# Antibody recognition of a retroviral aspartyl protease

The target was a retroviral aspartyl protease: MGLFEVQVGVGRMGTDETATIGALVDTGAAHSVMPESLLKRLGLSPLEYRPYSIADGSEVEYGYGIARFSYEGREFPCPVIFGSEDQFLLGATTLQIFNLMVDPAEEKLVAKPLRARTI

The starting antibody Fv, numbered sequentially along each chain, was: VH: EVQLVESGGGLVQPGGSLRLSCAASGFTIIGPLMNWVRQAPGKGLEWVGEIRKYGSIITTHYAESVKGRFTISRDDSKNSLYLQMNSLKTEDTAVYYCARQGIVIRTRDRSYTEEDPWGQGTTVTVSS VL: DIVMTQTPLSLSVTPGQPASISCKSSQSLLNGTGHDSLNWVLQKPGQSPQRLIYEASNRDSGVPDRFSGSGSGTDFTLKISRVEAEDVGVYYCMQDYRYYTFGQGTKLEIK

The two are predicted to dock like this:
Amino acid sequence: MGLFEVQVGVGRMGTDETATIGALVDTGAAHSVMPESLLKRLGLSPLEYRPYSIADGSEVEYGYGIARFSYEGREFPCPVIFGSEDQFLLGATTLQIFNLMVDPAEEKLVAKPLRARTI
Amino acid sequence: EVQLVESGGGLVQPGGSLRLSCAASGFTIIGPLMNWVRQAPGKGLEWVGEIRKYGSIITTHYAESVKGRFTISRDDSKNSLYLQMNSLKTEDTAVYYCARQGIVIRTRDRSYTEEDPWGQGTTVTVSS
Amino acid sequence: DIVMTQTPLSLSVTPGQPASISCKSSQSLLNGTGHDSLNWVLQKPGQSPQRLIYEASNRDSGVPDRFSGSGSGTDFTLKISRVEAEDVGVYYCMQDYRYYTFGQGTKLEIK
């Protein structure tokens, strides 16, 4: 399975200004991560700061907020982490909000089958 | 001013090695996708490979013509890219450029992009 | 791999006349944001390449409005409404959908 990126739009809720960026699809990350400088340029500010555990067991704080994500003609508010300048990650929560899953063989995002419920 | 400067080109025999450098100024190479592109004498542009860092993950990709022989690396503290070229062939004779892929920002009415700088190039000649 | 096919490979144009260059890709260049990952790049004699058009139709900063790009999906066109002496060089279409791939180039000369 190869690593792949997708082109997504990122912006602030209530505006039409959108940055088109390549983001690495990373289902191991709960939330999407974008550079703090890019998010601030788009007019976003963190709603709060959250501690995260990293691989060496230490904790770091990152800004947390909501960004307007756009992909294939659809837009949704999604959680976003205000990350370092080399972090462009599309995380599991964003994929679930878009109802997308990874096709690792074709290295693309595909529609996720909806689960039928019985009454 | 955003600028890229390539260096390290020269004359080398087939089977030899060279290491090219690309120094960036006016922007950081942290974040953007960085590329190497070459141009053989009298020929068109040919993509060589790319490198991008996603936090602790670094991705590289190469054209089939150079895969296994060329390696792209980076030194973030020097704001520089490198192209290690091994097992050189006469077909590798070219001017080598480095280039950055910019981000597009748009509204309904207009688009903006970062500059997509190219360096001036450095010449590699592979001949016996 | 995405193959870019460019026509013509050479143009000789009287100053003040229009020029048109065609580019076809082996697959669609529409990305996930609904924009085409297609660029036009000019290499003037003795110079490094410079981008003129991004996303098929957007002029880069400082590019004269006599340059226009059009097309979508697999078929793209660069037009110069009135060619000037400073426009000589080699024009490449380039996709950045997945890696970079260039067309063969179109050499533009003044008659």
């Amino acid at each position: 399975m190869g690593l792949f990126e997708v082109q997504v739009g990122v912006g602030r809720m209530g505006t039409d200004e959108t940055a088109t960026i390549g983001a690495l699809v990373d289902t191991g990350a709960a939330h999407s991560v974008m550079p703090e400088s890019l998010l601030k340029r788009l007019g976003l500010s963190p709603l709060e700061y959250r501690p995260y555990s990293i691989a060496d067991g230490s904790e770091v704080e990152y800004g947390y907020g909501i960004a307007r994500f756009s992909y294939e003609g659809r837009e949704f508010p999604c959680p976003v982490i205000f990350g370092s300048e080399d972090q462009f990650l599309l995380g599991a929560t964003t994929l679930q909000i878009f109802n997308l899953m990874v096709d690792p063989a074709e290295e693309k995002l595909v529609a996720k089958p909806l689960r039928a419920r019985t009454i | 001013e955003v600028q890229l400067v390539e260096s390290g080109g020269g004359l080398v025999q087939p089977g030899g090695s060279l290491r090219l450098s690309c120094a960036a100024s006016g922007f950081t190479i942290i974040g953007p996708l960085m590329n190497w592109v070459r141009q053989a004498p009298g020929k068109g542009l040919e993509w060589v490979g790319e490198i991008r860092k996603y936090g602790s993950i670094i991705t590289t990709h190469y054209a089939e013509s150079v895969k296994g022989r060329f390696t792209i690396s980076r030194d973030d503290s020097k704001n520089s890219l490198y192209l290690q070229m091994n097992s050189l062939k006469t077909e590798d004779t070219a001017v080598y450029y480095c280039a950055r892929q910019g981000i597009v920002i748009r509204t309904r009415d207009r688009s903006y992009t970062e500059e997509d700088p190219w360096g001036q190039g450095t010449t590699v000649t592979v001949s016996s | 791999d995405i193959v870019m096919t460019q026509t013509p490979l050479s143009l000789s144009v009287t100053p003040g006349q229009p020029a048109s260059i065609s580019c076809k890709s082996s697959q669609s260049l529409l990305n996930g944001t609904g924009h085409d990952s297609l660029n036009w790049v000019l290499q003037k004699p003795g110079q490094s390449p410079q981008r003129l058009i991004y996303e098929a139709s957007n002029r880069d900063s400082g590019v004269p409005d006599r340059f226009s790009g059009s097309g979508s999906g697999t078929d793209f066109t660069l037009k110069i409404s009135r060619v000037e002496a400073e426009d000589v060089g080699v024009y490449y279409c380039m996709q950045d959908y997945r890696y970079y791939t260039f067309g063969q180039g179109t050499k533009l000369e003044i008659k």

All structures and binding outcomes described here were predicted by computation, and none was measured in an assay.

## CDR-L2 and CDR-H3 around target residues A19 and T20

The first round made the replacement light-chain E55->D in CDR-L2, where the glutamate had only grazed target T20. Predicted affinity for the target was reduced, and the starting design remained the parent, the best design so far on which each round was built. The variant could not be placed reliably on the target, so no contacts were available to explain the loss.

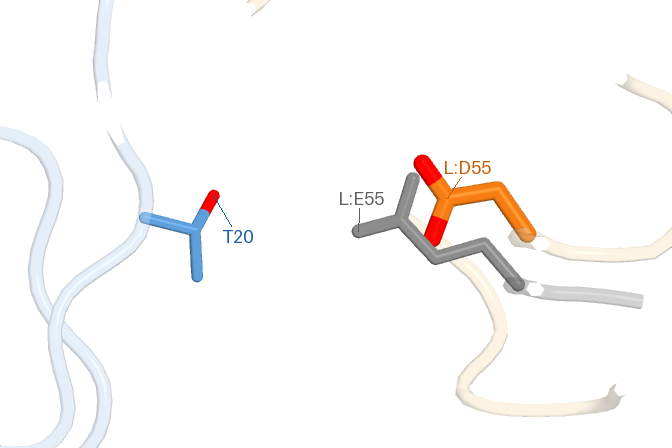
Light-chain E55->D beside target T20, with the old side chain in gray, the new one in orange and the target in blue. These views use one predicted model apiece and draw its polar contacts as dashes; some don't hold up in repeat predictions, and the text doesn't count them.

Round 2 tried heavy-chain I105->F in CDR-H3. The isoleucine had rested against target E17, A19 and R41. Relative to the parent, the variant was predicted to bind far better, and it became the new parent. The phenylalanine gave up target E17, kept A19 and R41, and reached the helical residues L38 and L42, while heavy-chain R108 gained packing against target D16. The larger ring probably covered a hydrophobic patch between strand and helix that isoleucine could not span.

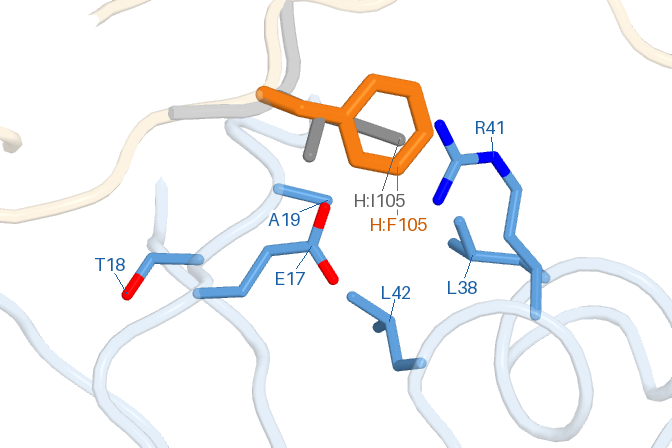
Heavy-chain I105->F among target E17, A19, L38, R41 and L42.

## The basic residues of CDR-H2

Round 3 combined heavy-chain R52->L with light-chain T33->W. The arginine had formed a salt bridge with target E5, hydrogen-bonded to the backbone of G22 and leaned on F88. The threonine, in CDR-L1, had touched target Q7 and V8. In terms of predicted binding, the pair was a large step backward and was dropped. No dependable model of the complex emerged. Leucine cannot make arginine's polar bonds, and tryptophan may have crowded the target strand, but the two effects could not be separated.

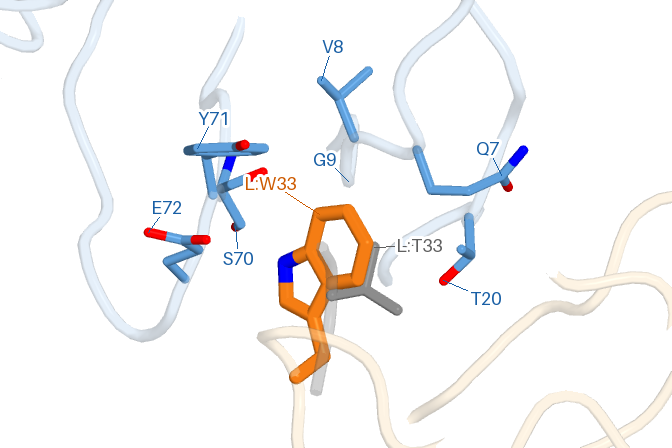
Light-chain T33->W near target Q7, V8, T20, Y71 and E72.

Round 4 tested heavy-chain K53->R, where the lysine had lain against target D86 and formed a salt bridge with it. Computed affinity was essentially unchanged, and the parent kept its lysine. Arginine made the same contacts, although heavy-chain R108 lost its packing against target D16. Either long, positively charged side chain appeared able to serve here.

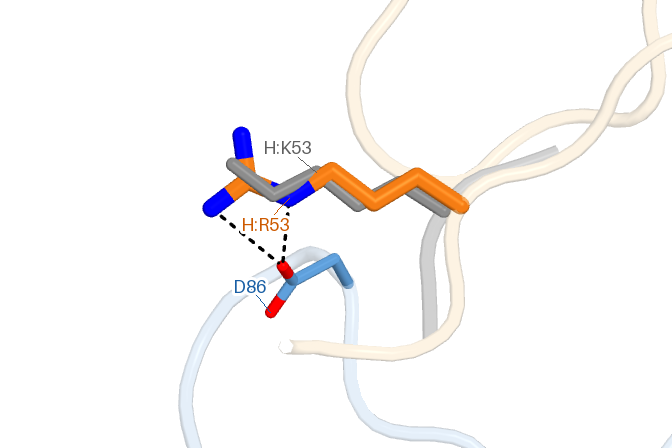
Heavy-chain K53->R next to target D86.

Round 5 paired heavy-chain R52->Y with heavy-chain V104->S. The arginine had engaged target E5, G22 and F88, and the valine, in CDR-H3, had shared a backbone hydrogen bond with target T20. Relative to the parent, this variant was expected to bind far worse, and it was set aside. Its position on the target was uncertain. Removing the charge opposite target E5 was a plausible cause, but serine also favors an extended backbone less than valine does and may have loosened the pairing with the target strand.

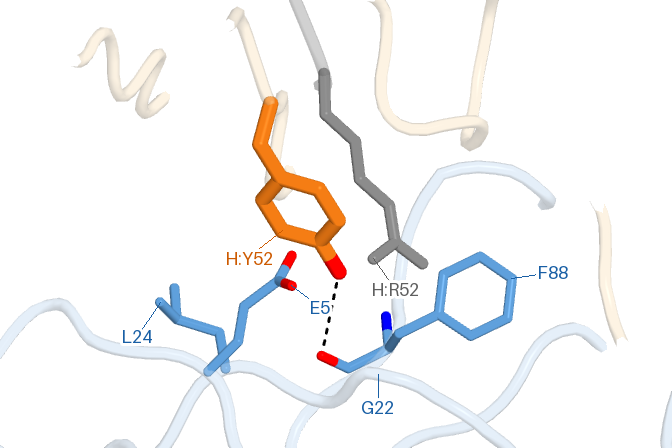
Heavy-chain R52->Y with target E5, G22, L24 and F88.

## CDR-H3 at the target's acidic loop, and the rim of the site

Round 6 introduced heavy-chain T107->Y, where the threonine had sat against the target loop residues D16 and E17. In terms of modelled binding, this was a large step back from the parent, and threonine stayed. The tyrosine touched the same two residues, and heavy-chain I57 gained contact with target L24, but the backbone of heavy-chain R108 lost its hydrogen bond to target D16. The bulky ring may have displaced the neighboring backbone.

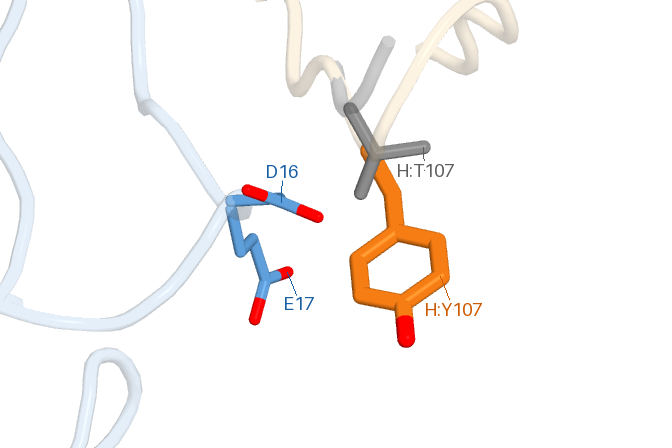
Heavy-chain T107->Y beside target D16 and E17.

Round 7 made light-chain L30->V in CDR-L1, at a residue with no consistent contact with the target. Predicted affinity improved, and the replacement was carried forward. Valine made no lasting contact either, and heavy-chain R108 lost its packing against target D16, so the contacts did not explain the gain. An indirect effect on the shape of CDR-L1 was possible.

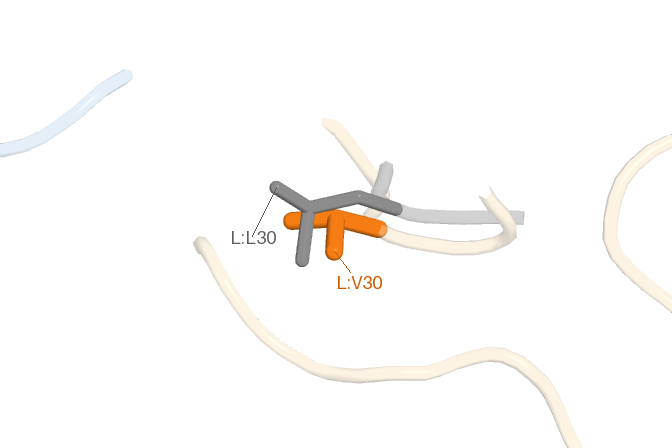
Light-chain L30->V, with no target residue close enough to be drawn.

Round 8 joined heavy-chain G31->M in CDR-H1 with heavy-chain Y112->F in CDR-H3. The glycine had brushed target E85 and F88, and the tyrosine had hydrogen-bonded to target E17 and R41. Relative to the parent, the pair was predicted to bind about the same, and it was not kept. Methionine found no steady partner, while phenylalanine, lacking the hydroxyl, only skimmed target R41.

Elsewhere, heavy-chain I29 and P32 gained contact with target L38 and F88, respectively, and heavy-chain D76 came near the like charge of target D86. Heavy-chain I30 left target D86, and heavy-chain R52 lost target G22 and F88. These gains and losses may have roughly cancelled.

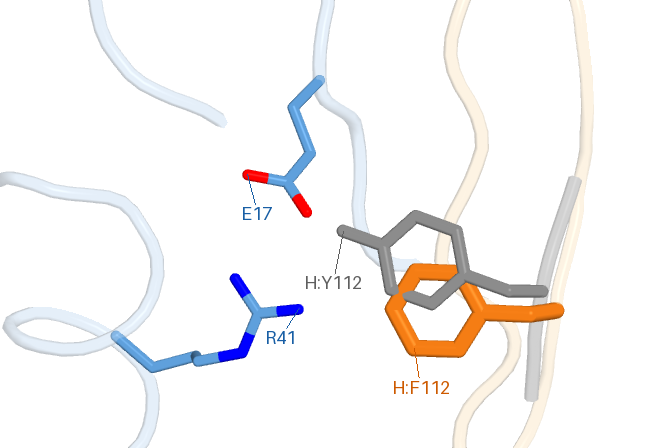
Heavy-chain Y112->F near target E17 and R41.

## Side-chain packing along CDR-H2 and CDR-H3

Round 9 tried heavy-chain Y54->L in CDR-H2. The tyrosine had hydrogen-bonded to target E5 while lying against L24 and F88. In terms of predicted binding, the replacement was a step backward and was discarded. Leucine preserved both hydrophobic contacts but had no group to offer the glutamate, which suggested that the hydroxyl mattered.

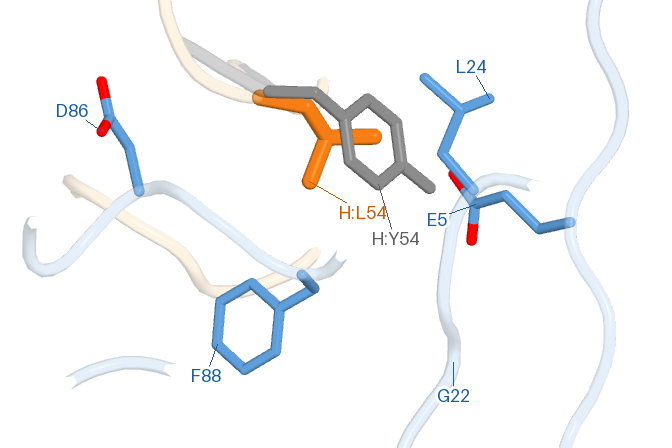
Heavy-chain Y54->L among target E5, L24 and F88.

Round 10 tested heavy-chain T107->R, where the threonine of the current parent had touched target E17. Modelled affinity was reduced, and the parent stood. Arginine packed against that glutamate without forming a salt bridge, and heavy-chain R106 lost a hydrogen bond to target T20. As with tyrosine, a larger side chain seemed to disturb a neighbor's bond, and an opposite charge near the acidic loop did not make up for it.

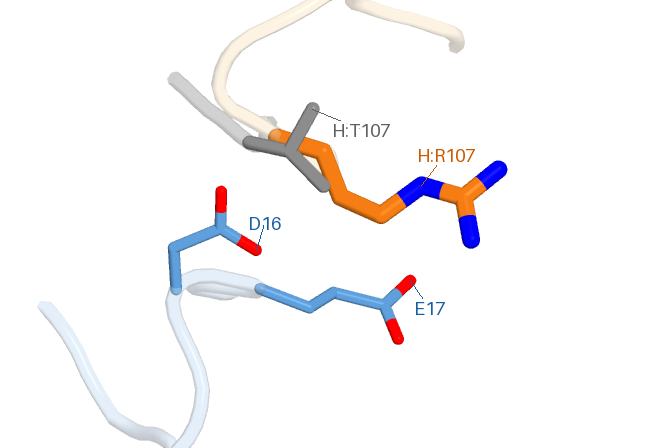
Heavy-chain T107->R alongside target D16 and E17.

Round 11 combined heavy-chain F105->W with light-chain E55->Y. The phenylalanine had covered target A19, L38, R41 and L42, and the glutamate had just reached target T20. Relative to the parent, the variant was computed to bind worse, and neither replacement was retained. Tryptophan kept the phenylalanine's partners and added target E17, while tyrosine settled against target T20. The added contacts did not account for the loss, and either large ring might have fitted with strain.

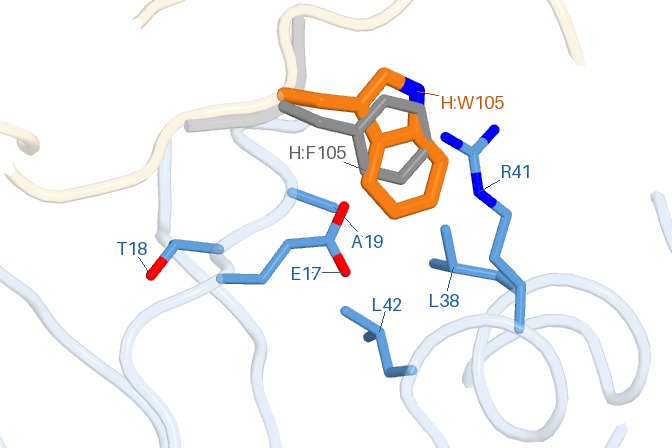
Heavy-chain F105->W among target E17, A19, L38, R41 and L42.

Round 12 made heavy-chain T113->S at a CDR-H3 position that had no regular partner on the target. In terms of expected binding, this was an improvement, and the variant became the parent. Serine likewise made no stable contact, leaving the gain unexplained at the interface. Removing a methyl group may have eased the loop into its bound shape.

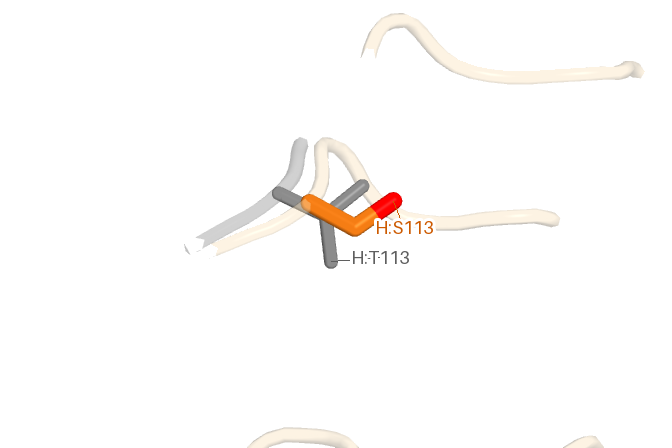
Heavy-chain T113->S, with no target residue near enough to show.

## Backbone bonds and the side chains around them

Round 13 paired heavy-chain G55->A in CDR-H2 with light-chain G32->Y in CDR-L1. The glycines had made backbone-to-backbone hydrogen bonds with target D86 and E72, respectively. Predicted affinity was greatly reduced, and both glycines stayed. Alanine preserved its bond, and heavy-chain I30 gained contact with target E85, but tyrosine lost the bond to target E72 and rested on Y71 instead. That pointed toward the light-chain replacement, although neither was tested alone and either loop may have needed glycine's backbone freedom.

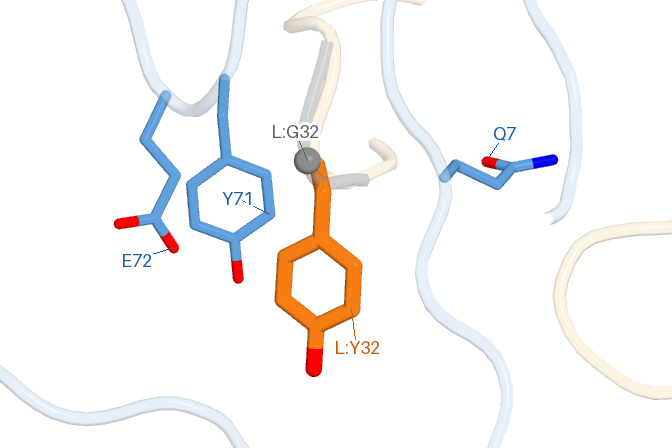
Light-chain G32->Y near target Q7, Y71 and E72.

Round 14 introduced heavy-chain F105->N, replacing the ring that had lain across target A19, L38, R41 and L42. Relative to the parent, the variant was predicted to bind far worse, and phenylalanine was retained. Asparagine touched only target A19. Short and polar, it had lost the helix entirely, which supported the inference that hydrophobic coverage there was important.

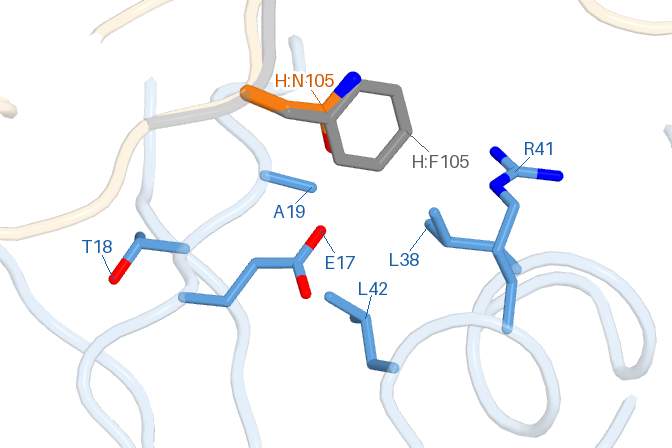
Heavy-chain F105->N with target A19, L38, R41 and L42.

Round 15 combined heavy-chain R52->Y with heavy-chain R106->N. The first arginine had held target E5, G22 and F88, and the second had paired its backbone with that of target T18. In terms of computed binding, this was a large step backward, and the parent was kept. Asparagine maintained the backbone bond, but tyrosine made only glancing contact with target E5 and G22. Heavy-chain Y54 gained target L89, whereas heavy-chain I57 lost target L24 and light-chain T33 lost target Q7. The missing salt bridge was a likely contributor, though the paired replacements left its share uncertain.

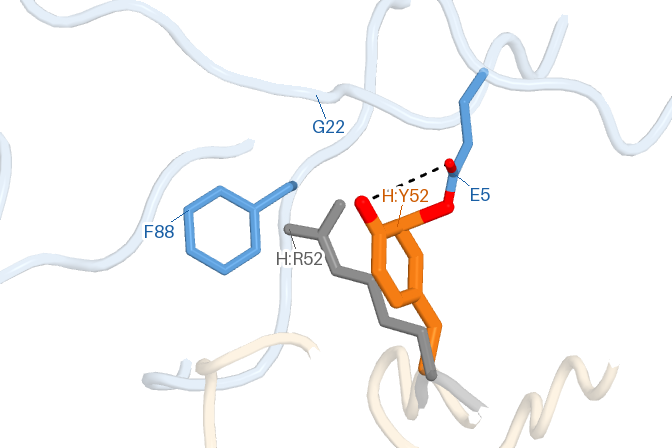
Heavy-chain R52->Y beside target E5, G22 and F88.

Round 16 tried heavy-chain Y54->I, at the tyrosine that had bonded to target E5 and packed against L24 and F88. Expected affinity was reduced, and tyrosine stayed. Isoleucine touched all three target residues but could not supply the hydrogen bond. Together with the leucine variant, this suggested that aliphatic packing could not stand in for the ring and its hydroxyl.

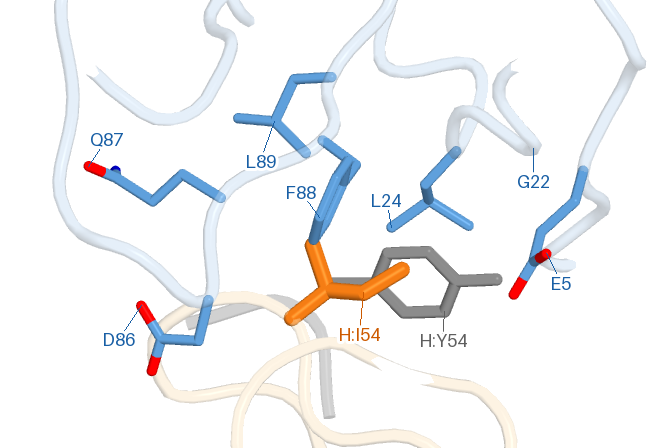
Heavy-chain Y54->I among target E5, L24, F88 and L89.

Round 17 joined heavy-chain P32->A in CDR-H1 with heavy-chain D116->S in CDR-H3. Neither original residue had been in sustained contact with the target. Relative to the parent, the pair was predicted to bind better, and both replacements were kept. The new residues also lacked steady contacts, so the interface offered no explanation. Freeing the backbone from proline or removing a negative charge might have helped, but neither could be credited separately.

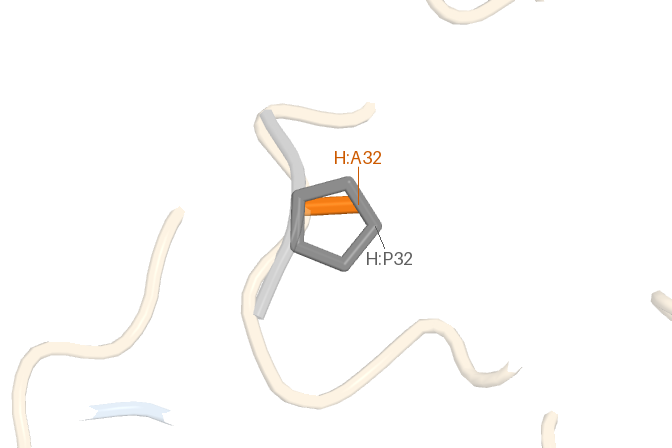
Heavy-chain P32->A, with no target residue close enough to appear.

## The interface as a whole

The best design of the series carried heavy-chain P32->A, I105->F, T113->S and D116->S, together with light-chain L30->V. It was predicted to bind far better than the starting design, and its interface was modelled with confidence.

Its sequence was: VH: EVQLVESGGGLVQPGGSLRLSCAASGFTIIGALMNWVRQAPGKGLEWVGEIRKYGSIITTHYAESVKGRFTISRDDSKNSLYLQMNSLKTEDTAVYYCARQGIVFRTRDRSYSEESPWGQGTTVTVSS VL: DIVMTQTPLSLSVTPGQPASISCKSSQSLVNGTGHDSLNWVLQKPGQSPQRLIYEASNRDSGVPDRFSGSGSGTDFTLKISRVEAEDVGVYYCMQDYRYYTFGQGTKLEIK

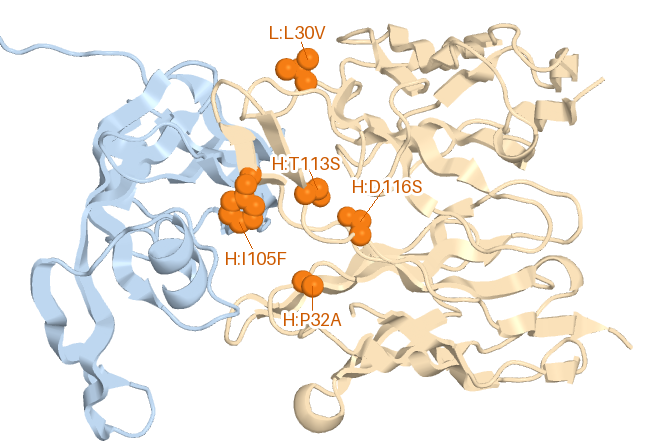
The whole final complex, with the target in pale blue, the antibody in pale orange and the side chains that differ from the start as orange spheres.

The predictions favored a binder that covered target A19, L38, R41 and L42 with a phenylalanine at heavy-chain position 105. Isoleucine and asparagine fell well short, and tryptophan, tried only in a pair, showed no advantage. Around that ring, heavy-chain V104, R106 and R108 used their backbones to bond with target T20, T18 and D16, respectively. Within this stretch, a small threonine at heavy-chain position 107 was preferred to bulky tyrosine or arginine.

In CDR-H2, the predictions favored side chains that combined packing with bonds to the target's acidic residues: heavy-chain R52 and Y54 facing target E5 and F88, and lysine or arginine at heavy-chain position 53 facing target D86. Aliphatic substitutes for the tyrosine were disfavored. Every variant lacking heavy-chain R52 fared far worse, although each carried a second replacement.

Light-chain G32 bonded to the backbone of target E72, light-chain T33 lay against target Q7, V8 and T20, and light-chain R98, never varied, formed a salt bridge with target E107. Paired replacements argued against large aromatic residues at light-chain positions 32 and 33, and shortening light-chain E55 was disfavored on its own. The remaining predicted gains came from smaller side chains at loop positions with no steady target contact, for reasons the contacts did not reveal.